# Fitting a minibinder to a DinB family protein

This site on a DinB family protein mixes charged side chains with methionines and aromatic rings, spread across helices and loops. A binder has to cover the greasy patches while supplying partners for the polar groups it takes out of water.

Target sequence: MSTPLVEIRQALMVSQAEFLALLARFQPETLHQQIDNEPWTPAVILLHMCEAREHYTADVGRLLASDFKARVGRATDDPQRMTEIAAAATGVATAEQIEGRLRDSFARMMRVLDGVQEADLDRPVTLARPGFEDLRLAGFIGRFLVGHHQMHVNQLTALTD

Starting minibinder, 73 residues: MKKFKGAHVLKNRKNPDIDYDLIKSLHEEFSSLYEKGKEPSLESQIKLHALKRKAKNDKEVLDALYEIESFLV

Folding the sequences together gives this model.
Amino acid sequence: MSTPLVEIRQALMVSQAEFLALLARFQPETLHQQIDNEPWTPAVILLHMCEAREHYTADVGRLLASDFKARVGRATDDPQRMTEIAAAATGVATAEQIEGRLRDSFARMMRVLDGVQEADLDRPVTLARPGFEDLRLAGFIGRFLVGHHQMHVNQLTALTD
Amino acid sequence: MKKFKGAHVLKNRKNPDIDYDLIKSLHEEFSSLYEKGKEPSLESQIKLHALKRKAKNDKEVLDALYEIESFLV
Repeated sequence: MSTPLVEIRQALMVSQAEFLALLARFQPETLHQQIDNEPWTPAVILLHMCEAREHYTADVGRLLASDFKARVGRATDDPQRMTEIAAAATGVATAEQIEGRLRDSFARMMRVLDGVQEADLDRPVTLARPGFEDLRLAGFIGRFLVGHHQMHVNQLTALTD
Repeated sequence: MKKFKGAHVLKNRKNPDIDYDLIKSLHEEFSSLYEKGKEPSLESQIKLHALKRKAKNDKEVLDALYEIESFLV
């Protein structure tokens, strides 16, 4: 029997497998090159995805630890977000380092999600930026983790065609 | 395609300091890419950030910019 939390975990596991398979398809020299009309290199896409996963995982952790009183999220001009994207664009990360971060951030995310109960999914979430009124935990995870993963899988997949 | 609730700012154009054509183009880019499962370029994101700063005292324009930003998480 499939529940919303089981579906969330399954979607994230599928996306993780897709990221690892996609990473394996890029040679070291193409990992840091712009391909087609995509301004983000494969490495920038993957490292940004990892950084965002880490950030929103920590947000879920803070919600749980604060009984949903913590304010979470970030504006897209958040300095750490922008700094990490710029760092990824320097072209120094190896495929091994990217794979390690994919695996470590995924393990951490799944451990935090183990703390989420089905009843938590209906609890309100307060974001640090406007544009997401009436957001519940299910919507937060769905948009900022599940959907965000799928979007970057799609972005990266387009570069392997 | 999600309807642009902020479209009225493009018709009214009350603030002479705002590049409304840029707002329109950013909405078209962000919403179209979102439907395709893609993220807008870093250059376009930076343009959005600059518009947010320029519109800091213009609630109506800021609300439209927040709507555009909501395509990006």

All structures here are predicted, and every binding outcome is computed from them rather than measured. Mutations always refer to the binder, and each mutant is compared with the working design, the best so far.

## 1. K38→N/Q45→H/L72→F

I'm considering ordering this mutant. Does it bind better or worse than the start?

Far worse, the prediction says. Binder Q45 had hydrogen-bonded to target R81, L72 lay against target T76, and K38 grazed target M151. The mutant has no reliable placement, so the responsible mutation is unknown.

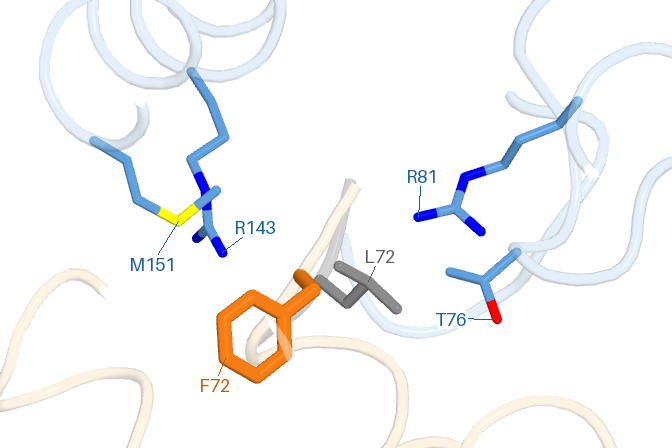
L72→F near target T76, R81, R143 and M151, with the old side chain gray, the new one orange and target residues blue. Throughout, dashed lines are the polar contacts of just the one model drawn; some don't hold up in repeat predictions, and the text doesn't count them.

## 2. Y34→R/Y66→V/F71→L

Is binding worse or better with these mutations?

Predicted binding is much worse, with no dependable complex. Binder Y34 had rested on target R143, and Y66 on target P130. Both rings disappear, and the new arginine may repel R143.

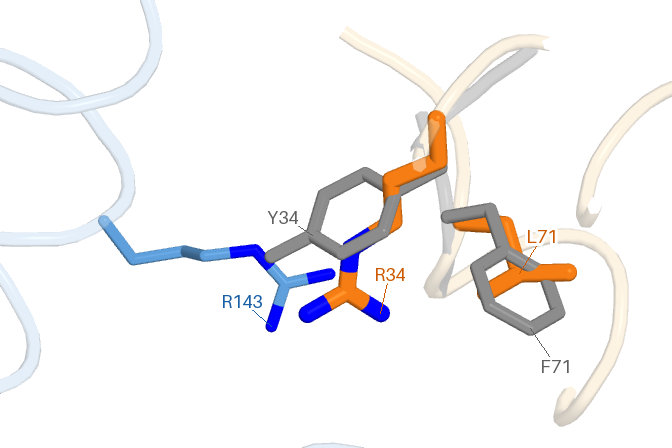
Y34→R/F71→L overlaid on the earlier pose, beside target R143.

## 3. Y34→D/H49→Y/V73→I

Can this mutant out-bind the working design?

No, it is predicted to fall far short. Binder H49 had hydrogen-bonded to target T76, while V73 nestled against target R143, F144 and H148. Larger replacements might crowd these spots, but no trustworthy structure separates that from losing the binder's Y34 ring.

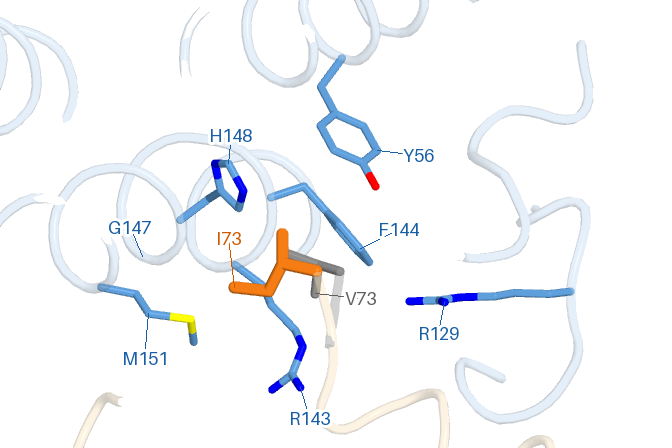
V73→I among target Y56, R143, F144 and H148.

## 4. E39→Q/L72→M/V73→K

Before I order this one, does binding improve or drop?

It drops sharply in the model, leaving the placement uncertain. Binder E39 had formed a salt bridge with target R81, which neutral glutamine cannot keep. Lysine at binder position 73 may also be costly, bringing a charge toward target F144.

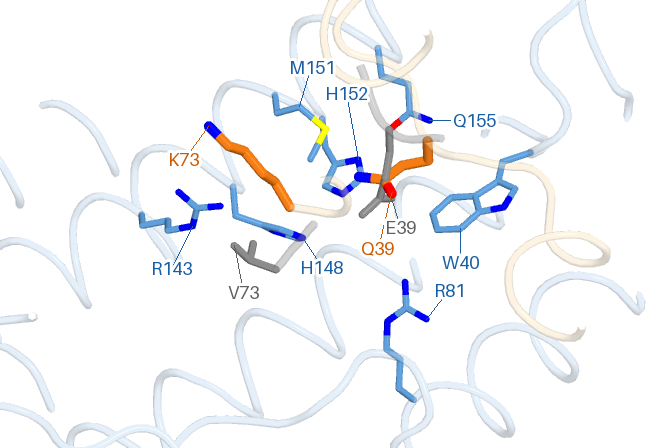
E39→Q/V73→K with target R81, R143, H148 and H152.

## 5. I46→V/V73→L

Do these conservative mutations make binding worse or better?

Worse, as modelled. Binder position 46 loses its faint touch on target M82. Binder L73 keeps valine's contacts, including the backbone hydrogen bond to target Y56, but binder Y34 loses contact with target R143. The fit may have shifted, through either mutation.

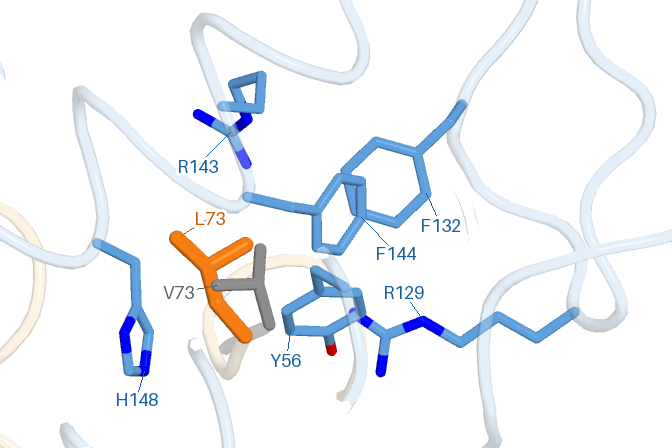
V73→L among target Y56, R143, F144 and H148.

## 6. S41→T/K52→Y/E69→D

Could this combination beat the working design?

No, its computed binding is far weaker, without a credible pose. Binder K52 had paired with target D77, and E69 reached target T76 and R129. Tyrosine gives up the positive charge, and aspartate may be too short to replace glutamate.

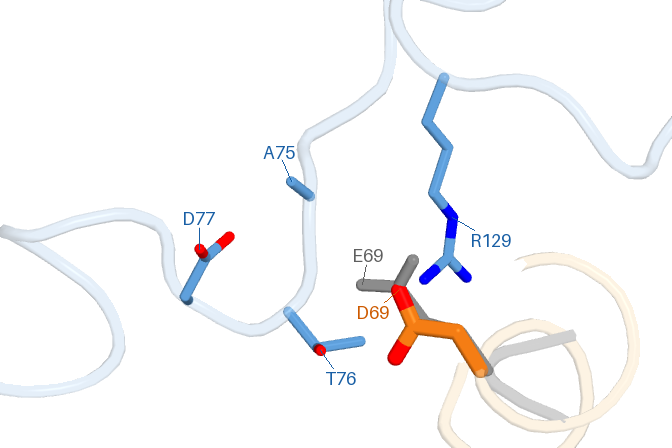
E69→D superimposed on the earlier pose, near target T76, D77 and R129.

## 7. K38→P/H49→Q

Would I be ordering a better or a worse binder here?

A much worse one, by prediction, with no settled position. Binder H49 had fitted against target T76, D77 and M82. Glutamine can hydrogen-bond but lacks the flat ring, and proline could separately distort the binder's loop.

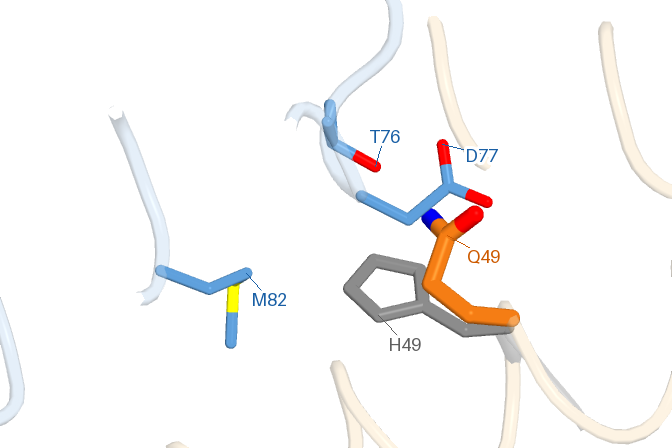
H49→Q set on the earlier pose, beside target T76, D77 and M82.

## 8. Y34→F/K38→R/S41→Y

Is binding worse or better with this trio?

Better, in the prediction. In the binder's loop, R38 forms a salt bridge with target E38 and leans on target N154, where lysine had only brushed target M151. Binder F34 keeps target R143 and adds M151, plausibly because a ring without a hydroxyl suits methionine. Binder Y41 meets target P39, as serine did.

Elsewhere, the backbone of binder G37 gains a hydrogen bond to target N154, while binder E39 loses target M151 and binder E69 loses its salt bridge to target R129. No mutation earns sole credit, and all three enter the working design.

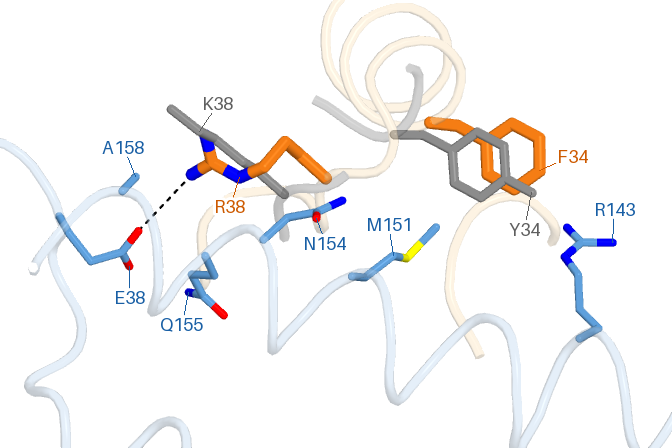
K38→R/Y34→F with target E38, R143, M151 and N154.

## 9. H49→K/Y66→M

Can this pair out-bind the new working design?

No, it trails badly in the model and finds no convincing placement. Flexible chains replace binder rings that lay against target T76 and P130, possibly fitting those surfaces less snugly.

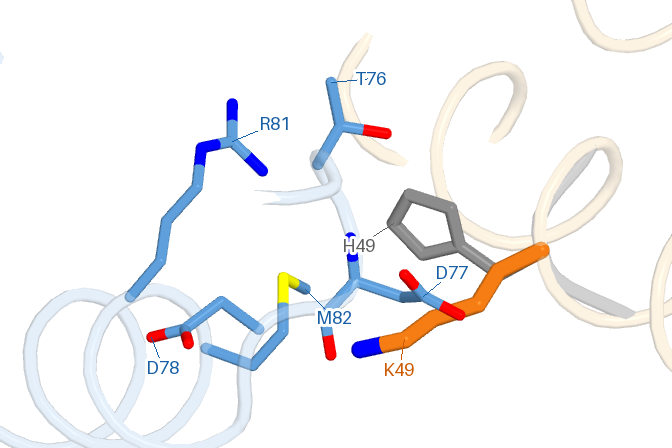
H49→K overlaid on the earlier pose, near target T76, D77 and M82.

## 10. E39→T/I46→V/H49→R

If I order this mutant, should I expect stronger or weaker binding?

Expect much weaker binding, as the predicted complex is unreliable. Threonine may not reach target H152, the hydrogen-bond partner of binder E39. Arginine could attract target D77, yet may fit poorly in histidine's space.

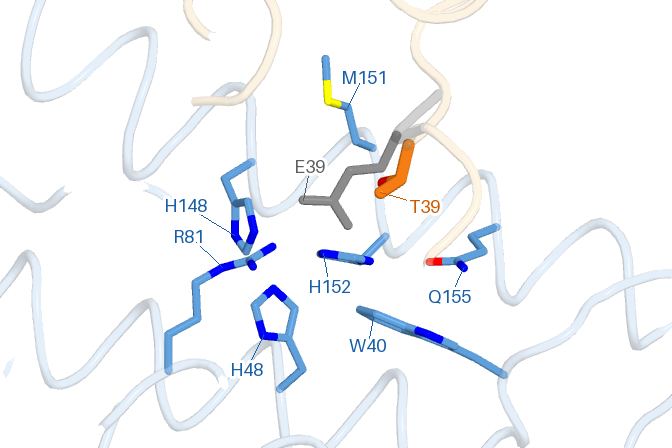
E39→T set on the earlier pose, near target R81, H148 and H152.

## 11. Y66→E/S70→D

Is binding worse or better with these added acids?

Far worse, as computed, with the pose unresolved. Binder Y66 and S70 had covered the target loop of P130, G131 and F132. That largely nonpolar stretch probably offers carboxylates little in return for shedding water.

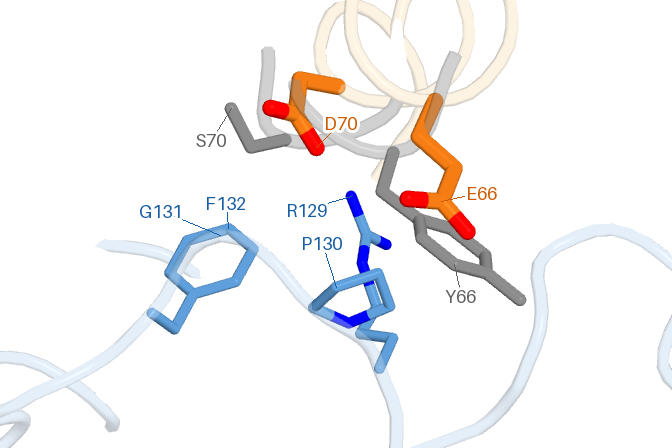
S70→D/Y66→E beside target R129, P130, G131 and F132.

## 12. K52→R/F71→E/V73→K

Can these charged replacements overtake the working design?

No, predicted binding falls far short. Binder V73 had sat against target F132 and F144, an unlikely home for lysine. Without a dependable structure, the other mutations remain suspects too.

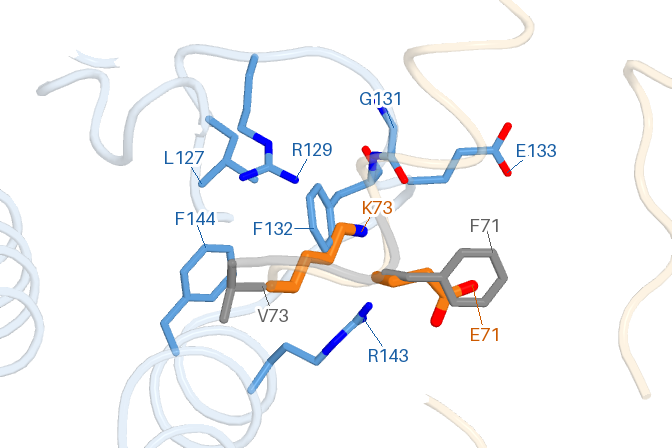
V73→K/F71→E superimposed on the earlier pose, near target F132, R143 and F144.

## 13. F34→I/E69→K/F71→L

I'm weighing an order for this one. Does it bind better or worse?

Modelled binding is much worse, and no clear pose emerges. Binder E69 had hydrogen-bonded to both the backbone and side chain of target T76. Lysine's side chain cannot accept such bonds and may repel target R129, though the lost rings could also matter.

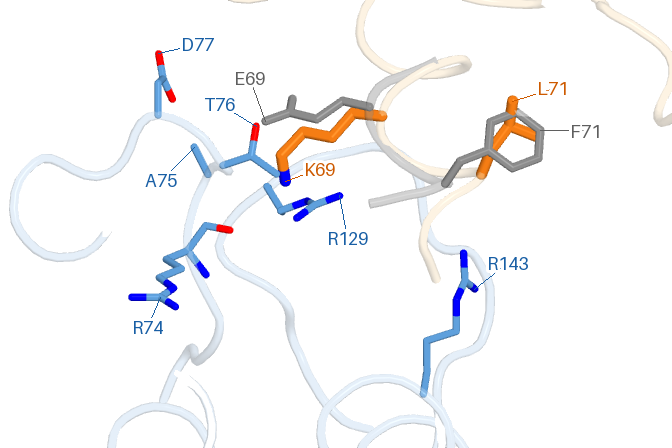
E69→K/F71→L overlaid on the earlier pose, near target T76, R129 and R143.

## 14. E39→Q/V73→L

Do these modest mutations weaken or strengthen binding?

They greatly weaken predicted binding and leave the placement in doubt. Binder L73 still allowed a defined complex in mutant 5, so suspicion falls on losing the carboxylate beside target H152. The backgrounds differ, however, which makes this tentative.

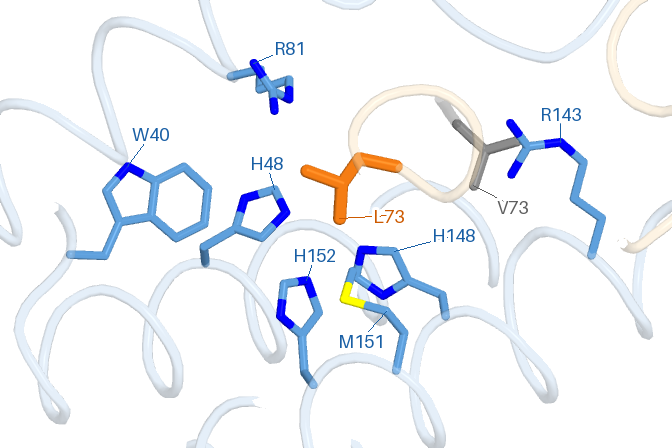
V73→L with target R143, H148, M151 and H152.

## 15. L42→Y/F71→Y

Can this mutant out-bind the working design?

Yes, it is predicted to. Binder Y42 retains leucine's contacts with target W40 and I85 and also reaches M82, while binder Y71 only skims target R143, as before. Binder E39 gains a hydrogen bond to target H148 and regains M151. Fuller coverage of the hydrophobic patch is a plausible cause, although neither mutation is tested alone. Both carry forward.

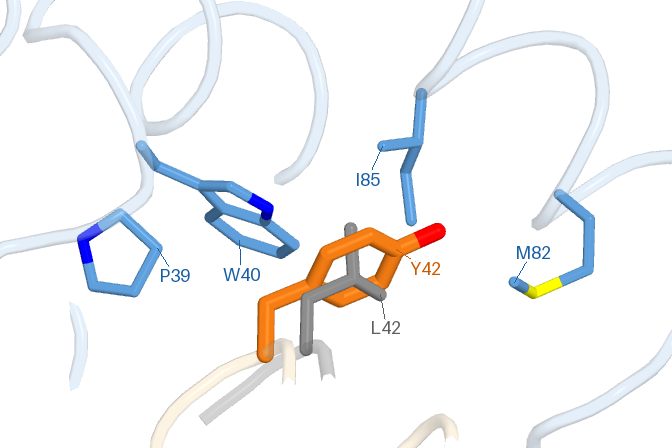
L42→Y beside target P39, W40, M82 and I85.

## 16. E43→K/L72→A/V73→I

Would ordering this mutant get me better or worse binding?

Far worse, by prediction, with no believable arrangement. Binder E43 had touched target P39, and L72 covered target T76. Alanine offers less surface and isoleucine may crowd the binder's tip, but the old contacts cannot identify the cause.

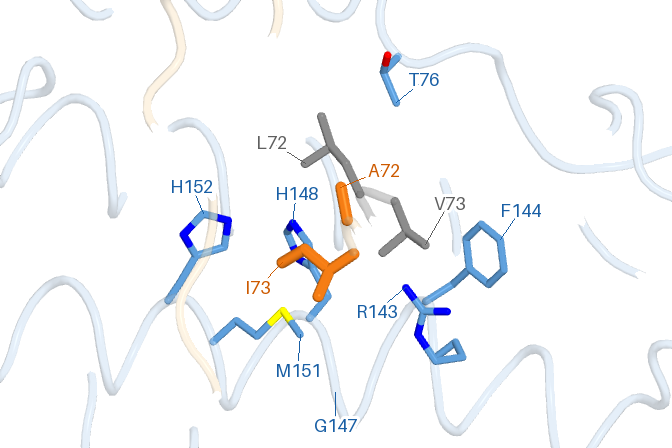
V73→I/L72→A set on the earlier pose, near target T76, R143, F144 and H148.

## What does this target want from a binder?

The best design is mutant 15, carrying Y34→F/K38→R/S41→Y/L42→Y/F71→Y. Its interface is confidently modelled, and its predicted binding is far better than the start's.

Final sequence: MKKFKGAHVLKNRKNPDIDYDLIKSLHEEFSSLFEKGREPYYESQIKLHALKRKAKNDKEVLDALYEIESYLV

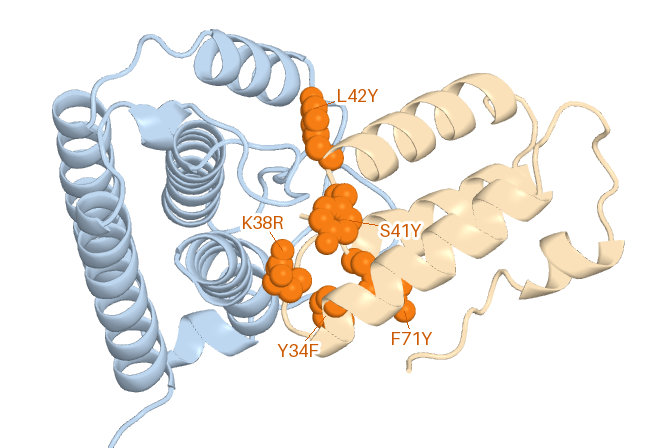
The final complex, with the target pale blue, the binder pale orange and side chains that differ from the start as orange spheres.

The predictions favor aromatic binder residues at 34, 41 and 42, against target M151, P39 and the W40, M82 and I85 patch respectively, along with arginine at 38 for target E38. These gains come in groups, so individual contributions remain inferences.

They also favor keeping the binder's polar contacts: E39 for target H148 and H152, Q45 for target R81, H49 and E69 for target T76, and K52 for target D77. Toward the binder's end, the favored set is a ring at 66, a small neutral residue at 70, leucine at 72 and valine at 73, with backbone hydrogen bonds to target R143, R129 and Y56.

On this evidence, all from combined mutations, the predictions argue against replacing binder E39, H49 or E69, putting acids against the target's P130 loop, and making binder V73 larger or charged.